# Reshaping a nanobody's interface with a DUF3768 protein

The target is a bacterial DUF3768 domain-containing protein, and the binder is a nanobody (VHH).

Target sequence: MNTEEITKIAALNDEYRRGTRFTVTRGVQEVIDFLGLIQAVRDYANFNEDNDPYGEHAFGKLDWYEETIYWKIDYYDQMLETWHSPLSPDCHRVLTIMLAEEY

Starting design: QVQLVESGGGSVQPGESLRLSCQASGRTDLIILMAWYRQAPGKQRELVARITISGIIDYGDSAWGRFTISRDNTRNTVYLQMTSLNVEDTAVYYCNGKTPSLGRRNKQESYWGRGTQVTVSS

The two are predicted to dock like this:
Amino acid sequence: MNTEEITKIAALNDEYRRGTRFTVTRGVQEVIDFLGLIQAVRDYANFNEDNDPYGEHAFGKLDWYEETIYWKIDYYDQMLETWHSPLSPDCHRVLTIMLAEEY
Amino acid sequence: QVQLVESGGGSVQPGESLRLSCQASGRTDLIILMAWYRQAPGKQRELVARITISGIIDYGDSAWGRFTISRDNTRNTVYLQMTSLNVEDTAVYYCNGKTPSLGRRNKQESYWGRGTQVTVSS
Repeated sequence: MNTEEITKIAALNDEYRRGTRFTVTRGVQEVIDFLGLIQAVRDYANFNEDNDPYGEHAFGKLDWYEETIYWKIDYYDQMLETWHSPLSPDCHRVLTIMLAEEY
Repeated sequence: QVQLVESGGGSVQPGESLRLSCQASGRTDLIILMAWYRQAPGKQRELVARITISGIIDYGDSAWGRFTISRDNTRNTVYLQMTSLNVEDTAVYYCNGKTPSLGRRNKQESYWGRGTQVTVSS
């Protein structure tokens, strides 16, 4: 996969993350300032080689009060059965936000 | 953990209608896909209908044109409206739900209800 493709994937993931669709665990629903956390995930930009080695912007970690939060984007086909290419227009992304201890 | 409970099964005559319900509880906010499957005696379990969290619907061959899947996200309930029932629809109907795997990327966890019997006979 070349640099142009990786840059496109990251842009698609950033756009999706900044949208309105996400799945949250029960632990995340109970955090201090839940809506603020959702906005922090939308604004997330702390990518590095340790947490984003392929540059796709598909995973992140942030601290939120006394919690450590992970988020991830999974790539599925339209029926959410199997993996699908993140470059495909038919890719169904799922953003999940969870506590680190739930990971 | 997600728990799924089906209801609405029973005995009906050919041509009649039934509505099945599947109520989810537990970690329902993680559910990304809900489906109905059925298994008749001596046959393999087959897909009847499925619906994603974004509202994409897929019907199995046996359900096309006669059954409708729908979802009430407020109540965490999925319905199967069955019309024009015939004897071949006699089966145990199972609710299935899928969530993302929290510890693995691009993987799901699958949960099943215990099923509800539908019997179509005169």

All structures and binding outcomes here are computed, with no experimental measurements behind them. Residues are numbered sequentially along each chain, not by an antibody scheme.

The starting design uses all three binding loops. CDR1 lies against target T23, T25 and R26, with its I32 reaching target L80 and V94. CDR2 gathers around target Q78, M79 and L80, and its R50 forms a salt bridge with target E81. CDR3 follows the target strand from K72 to Y76 through backbone hydrogen bonds, while its L102 rests against target T25, M98 and E102.

Each round changes the best design so far and is compared with it.

## CDR3 position 102 and CDR2 position 54

Round 1 makes L102H, and predicted binding deteriorates sharply. Leucine offers a nonpolar surface to target T25, M98 and E102, whereas histidine brings a flat, polar ring that may fit poorly there. The variant cannot be placed reliably on the target, so its contacts are unknown.

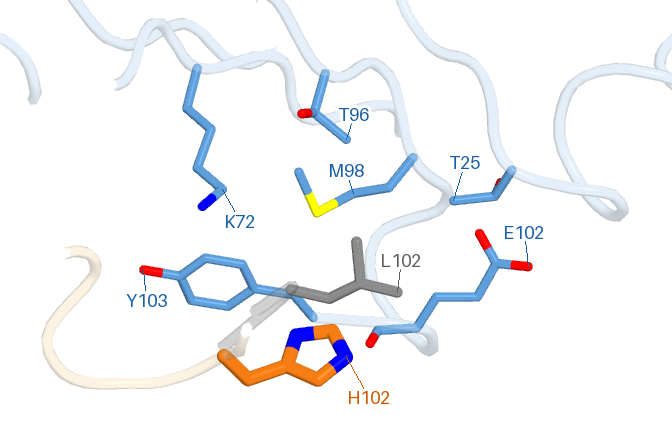
L102H, laid onto the earlier pose near target T25, M98 and E102, with the old side chain gray, the new one orange and target residues blue. Only one of the repeated predictions is pictured each time, with dashes for its possible hydrogen bonds; the text goes by what most predictions agree on, which may be fewer bonds.

Round 2 makes S54Y+K98R, and predicted binding moves steeply upward. Serine 54 hydrogen-bonds to target H92. The longer tyrosine instead bonds to target Y16 and the R93 backbone, and lies against target R21 and L80. In CDR3, lysine 98's salt bridge with target E81 gives way to a glancing arginine contact. Binder I32 also gains contact with target Y76, and binder L33 with target E81. The tyrosine is a plausible source of the gain, though the two changes are not separated. Both are carried forward.

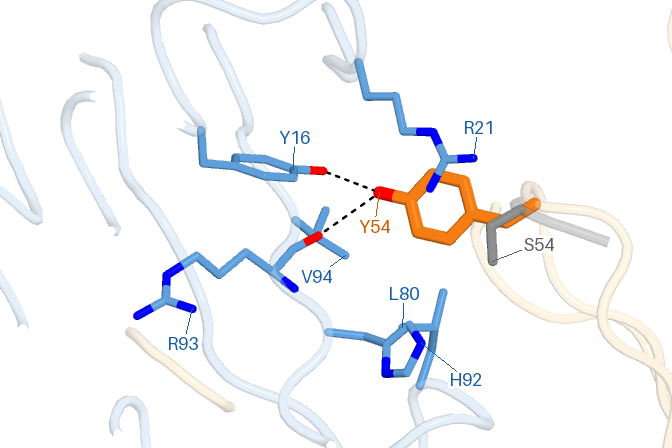
S54Y among target Y16, R21, L80, H92 and R93.

The round 3 variant, L30M+L102V, is predicted to bind far worse. Both leucines touch target T25, and their replacements leave no dependable model of the complex. Valine may be too short to reach target M98 as leucine does, but the methionine in CDR1 could also contribute.

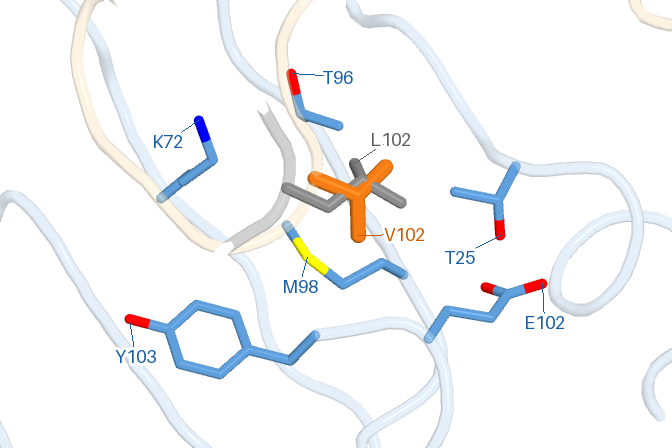
L102V near target T25, M98 and E102.

If Y54R is applied, as in round 4, binding is expected to fall steeply. Arginine keeps hydrogen bonds to target Y16 and the R93 backbone and adds one to target H92. However, it gives up contact with target L80 and puts a positive charge beside target R21. Repulsion and lost packing probably outweigh the extra bond, and Y54 stays.

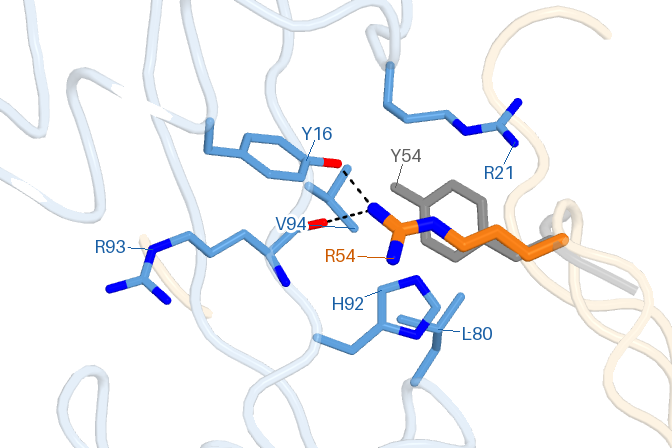
Y54R among target Y16, R21, H92 and R93.

Round 5 makes L102F+R105G, and modelled binding deteriorates greatly. Phenylalanine puts a larger ring where leucine meets target M98. Glycine removes a side chain that lies on target Y75 and may loosen CDR3. Either could hurt, but no reliable arrangement emerges to show which.

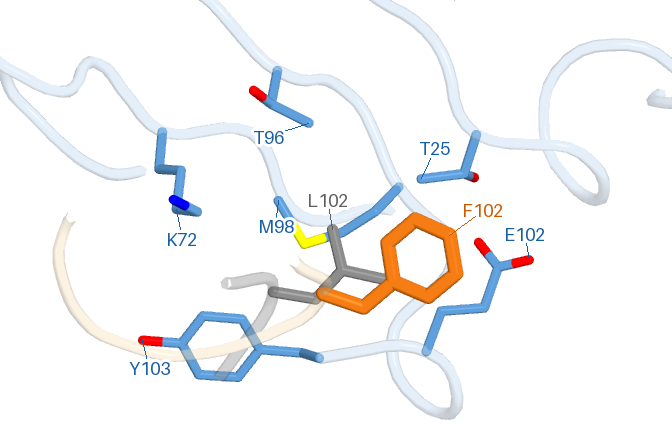
L102F near target T25, M98 and E102.

Round 6 makes L102F+R105N, and the predicted direction is steeply downward. Again the binder finds no trustworthy placement. Asparagine at 105 fares like glycine, which casts suspicion on the shared phenylalanine, although both variants also lack the arginine.

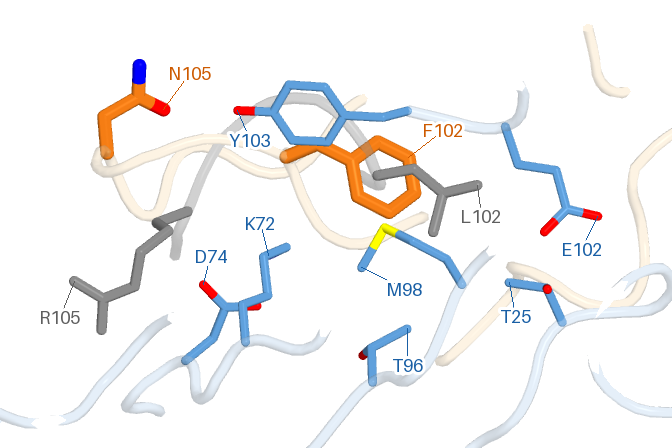
L102F+R105N with target T25, K72, D74 and M98.

## CDR1 position 30 and the neighboring loops

The round 7 variant, L30I+R104H, is predicted to bind about the same. Isoleucine keeps leucine's contact with target T25 and adds target T23. Position 104 bonds to target K72 through its backbone, which histidine supplies just as arginine does, perhaps explaining the tolerance. The pair is not adopted.

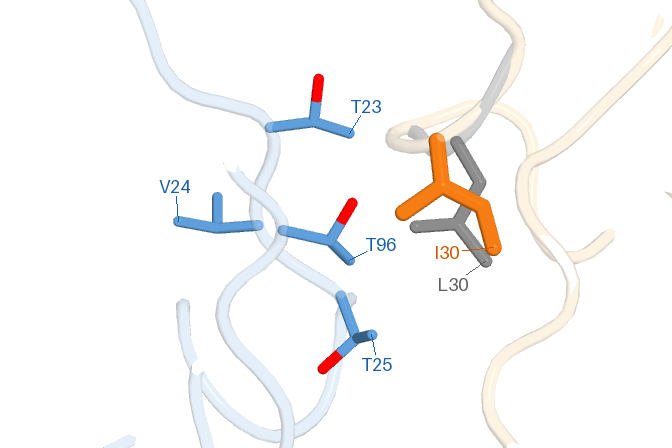
L30I beside target T23 and T25.

With L30V+Y54L in round 8, binding is expected to go down. Valine touches target T23 and T25, much like isoleucine. Leucine 54 still meets target R21 but loses tyrosine's hydrogen bonds and its contact with target L80, suggesting that nonpolar bulk alone is insufficient here. The salt bridge from binder D29 to target R26 also disappears.

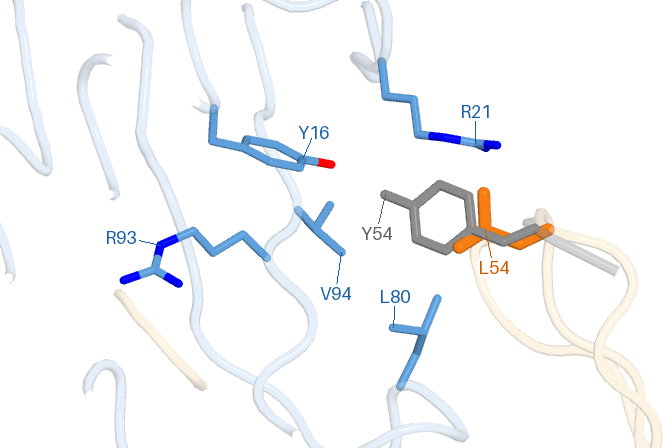
Y54L among target Y16, R21, L80 and R93.

Round 9 makes L102R, and computed binding deteriorates sharply. Arginine leaves the patch formed by target T25, M98 and E102 and turns to target Y103. CDR3 picks up other contacts but loses hydrogen bonds to target I73 and D74. A long, charged side chain here apparently disturbs the loop's pairing with the strand.

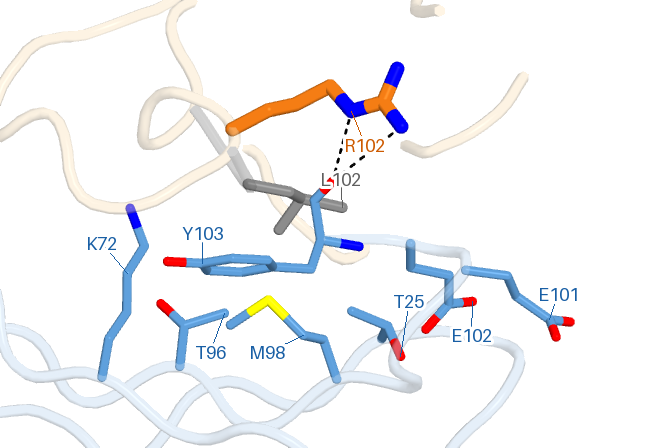
L102R near target M98, E102 and Y103.

Round 10 makes R50P+L102F, and predicted binding heads far downward. Proline cannot form arginine's salt bridge with target E81, and phenylalanine may crowd the site by target M98. The modelled complex is too uncertain to confirm either explanation, and the round 2 design remains the best so far.

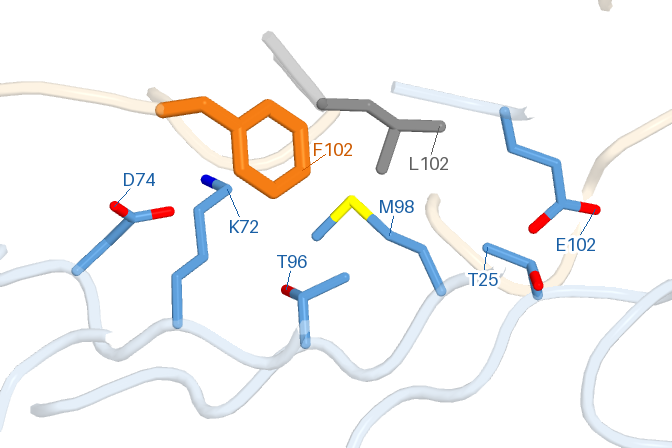
L102F, laid onto the earlier pose near target T25, M98 and E102.

## Around the target's R26 and M79

The round 11 variant, D29E+G103D, is predicted to bind about equally well. Glutamate reproduces aspartate's contacts with target T25 and R26, including the salt bridge, so either acid seems to serve. Position 103 trades a backbone hydrogen bond to target Y103 for packing against it. Neither change is kept.

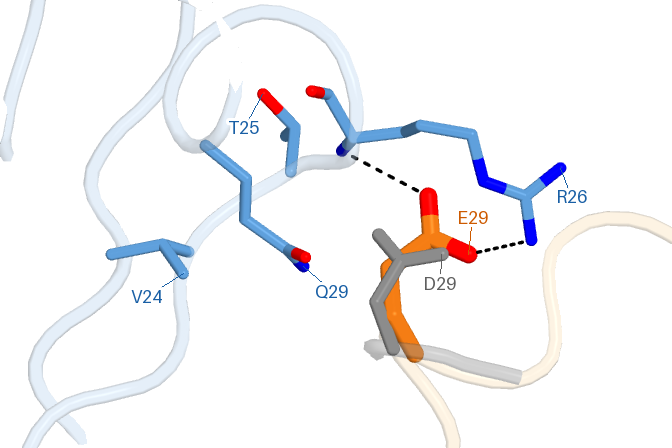
D29E beside target T25, R26 and Q29.

Applying I32R+I56D in round 12 is expected to lower binding greatly. Isoleucine 32 sits on a hydrophobic patch of target Y76, L80 and V94, which arginine abandons to bond with target T23. Aspartate 56 keeps contact with target M79 but loses target Q78, and binder Y54 loses its bond to target Y16. Uncovering the patch is a likely cost, though either new charge may contribute.

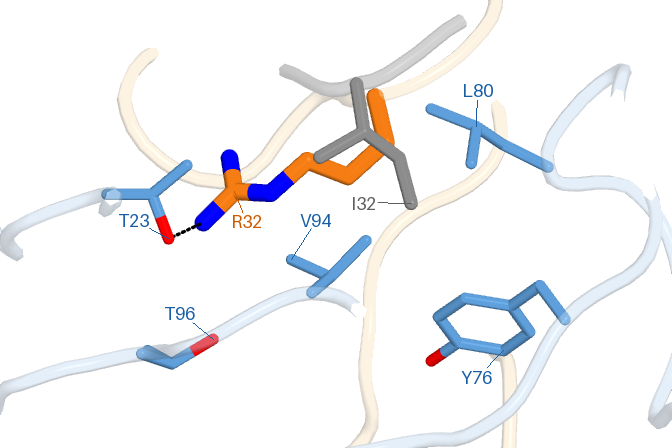
I32R with target T23, Y76, L80 and V94.

Round 13 makes D58L+S101K, and predicted binding deteriorates. Position 58 still touches target M79, and position 101 keeps its backbone bond to target K72, so the local contacts do not explain the decline. Elsewhere, binder L33 and Q108 stop packing against target E81.

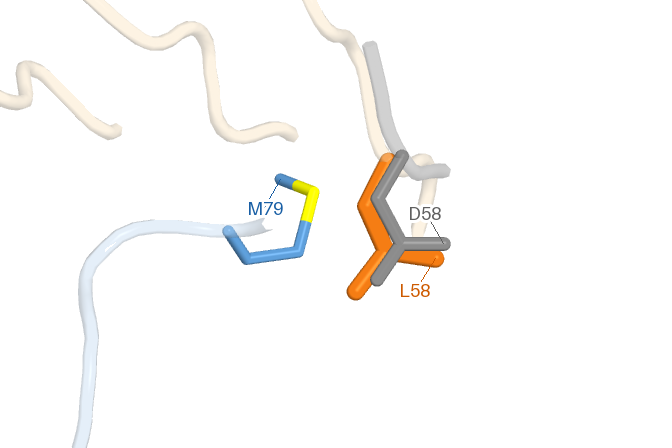
D58L beside target M79.

## The target's K72–Y76 strand and nearby E81

Round 14 makes P100R+R105Y, and modelled binding moves sharply downward. Proline only grazes the target strands, while its arginine replacement bonds to target T23 and T96. Yet tyrosine 105 makes no lasting contact, losing the hold on target I73 and Y75, and binder N106 loses its bonds to target D74 and Y75. Proline's rigidity may help align CDR3, although its role cannot be separated from that of R105.

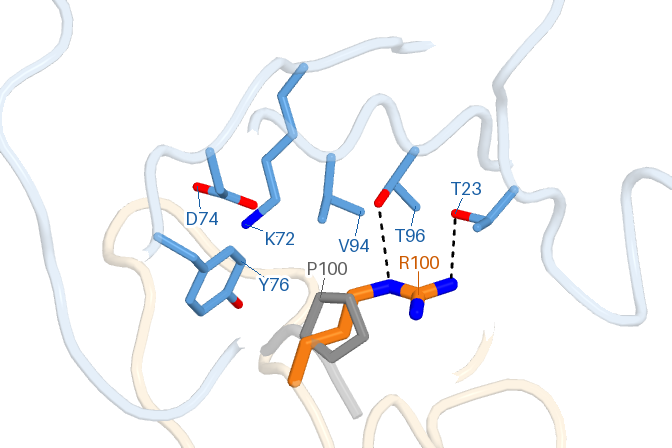
P100R with target T23, K72, D74 and T96.

The round 15 variant, L33I, is predicted to bind worse. Isoleucine keeps the contact with target E81 and adds target L80, but neighboring binder I32 loses target Y76. Branching closer to the backbone may nudge CDR1, so a contact gained at one position can cost another next door.

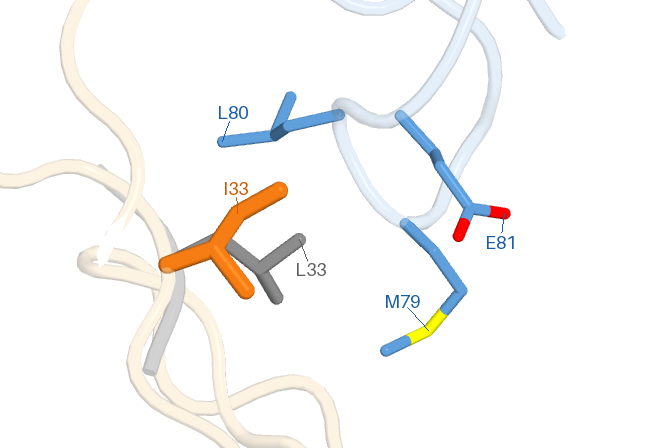
L33I beside target M79, L80 and E81.

If L30G+N106G is applied, as in round 16, binding is expected to drop steeply. Glycine 30 loses target T25 and only brushes target T23. Glycine 106 retains the backbone bond to target D74, but loses asparagine's bond to the target Y75 backbone and its contact with target W83. Binder K107 also releases target Y76. Lost packing and more flexible loops probably both play a part.

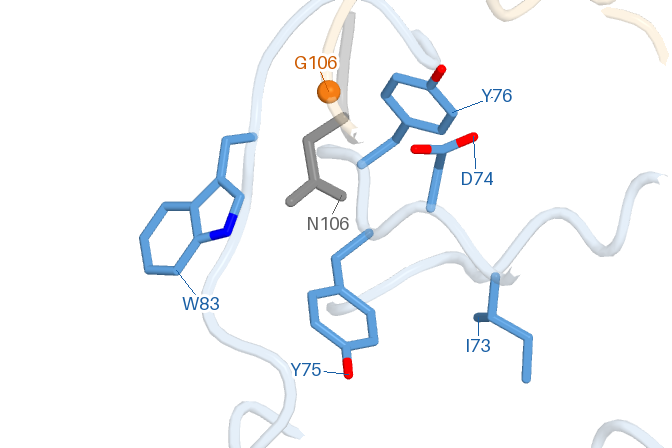
N106G with target D74, Y75, Y76 and W83.

## CDR2 and the target's Q78–E81 loop

Round 17 makes I56K, and predicted binding improves. Lysine touches target Q78 and M79 just as isoleucine does, so the contacts offer no clear explanation. Its long carbon chain can preserve packing, while its positive charge may suit a target that is acidic overall. K56 joins Y54 and R98 in the best design so far.

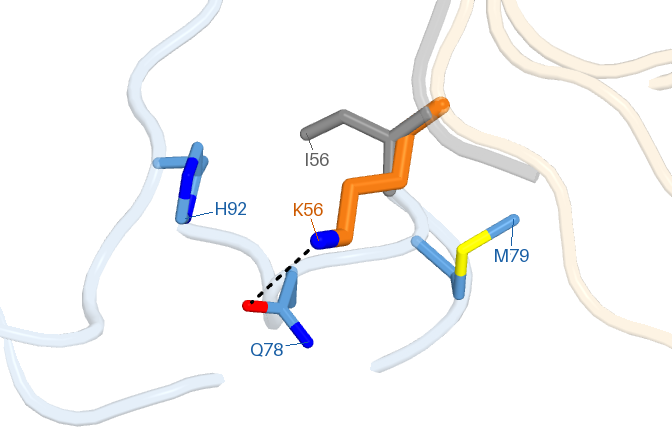
I56K near target Q78, M79 and H92.

Round 18 makes L30I+T52N, and the predicted direction is upward. Asparagine keeps threonine's packing against target M79 and L80 and adds hydrogen bonds to the backbone of target Q78 and M79. Isoleucine again reaches target T23 as well as T25, and binder I53 gains contact with target L80. Because L30I brings no evident gain in round 7, the new amide bonds are the likelier cause, but neither change is tested alone. Both are carried forward.

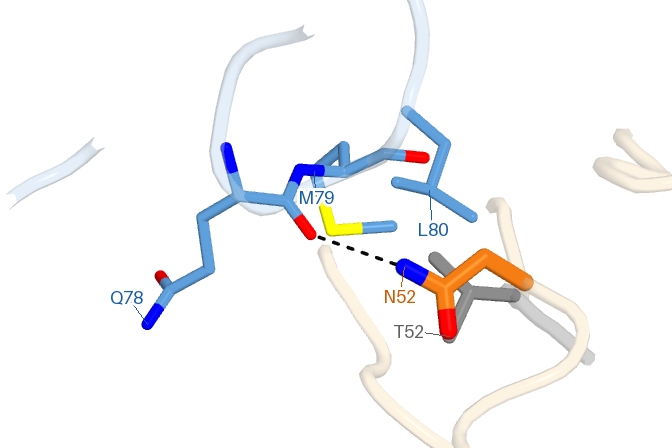
T52N beside target Q78, M79 and L80.

The round 19 variant, R50P+R105K, is predicted to bind worse. Proline still touches target M79 but loses the salt bridge with target E81. Lysine keeps the contacts with target I73 and Y75, but lacks the salt bridge to target E56 and the packing against target K72 that R105 makes in the best design so far. The lost charge pairs plausibly explain the decline, and both arginines stay.

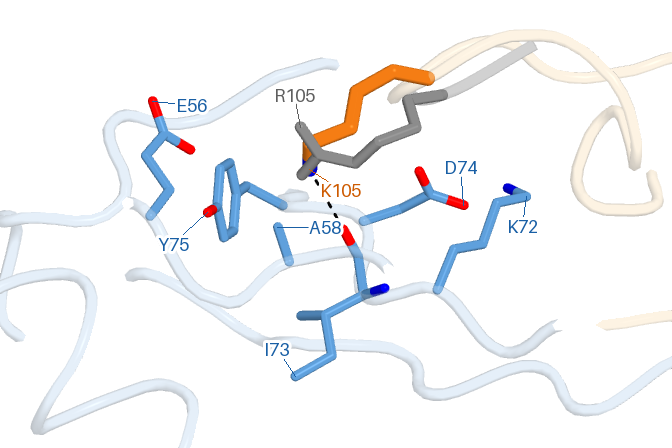
R105K with target E56, K72, I73 and Y75.

## The interface as a whole

The best design overall comes from round 18. It carries L30I+T52N+S54Y+I56K+K98R and is predicted to bind far better than the starting design, with a confidently modelled interface.

Final design: QVQLVESGGGSVQPGESLRLSCQASGRTDIIILMAWYRQAPGKQRELVARINIYGKIDYGDSAWGRFTISRDNTRNTVYLQMTSLNVEDTAVYYCNGRTPSLGRRNKQESYWGRGTQVTVSS

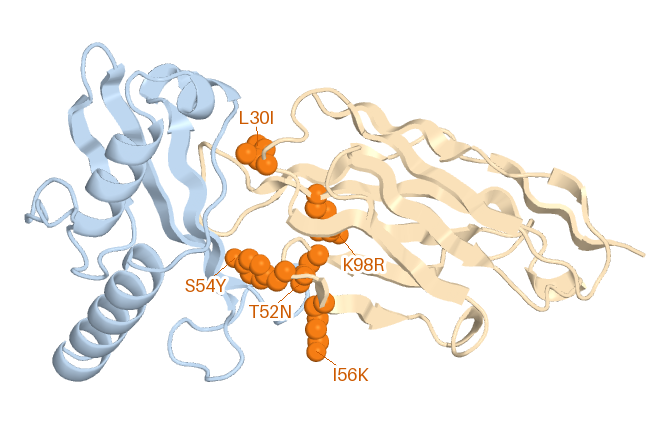
The final complex, with the target pale blue, the binder pale orange and side chains that differ from the start as orange spheres.

In CDR3, the predictions favor a backbone paired with the target's K72–Y76 strand and a leucine at 102 against target T25, M98 and E102. Every variant that replaces this leucine fares far worse, although only histidine and arginine are tested alone. Paired changes also argue for keeping binder P100, R105 and N106, whereas positions 103 and 104 appear more tolerant.

In CDR2, they favor tyrosine at 54, combining ring packing with hydrogen bonds. Around the target's Q78–E81 loop, they favor an amide at binder position 52, lysine at 56 and a salt-bridging arginine at 50. In CDR1, they favor an acid at 29 facing target R26, and branched nonpolar side chains at 30, 32 and 33, with leucine preferred to isoleucine at 33.

The predictions argue against a positive charge at 54 beside target R21, charged residues at the hydrophobic positions 32 and 102, and glycines that strip packing from the loops. Above all, they disfavor new contacts that come at the expense of CDR3's pairing with the target strand.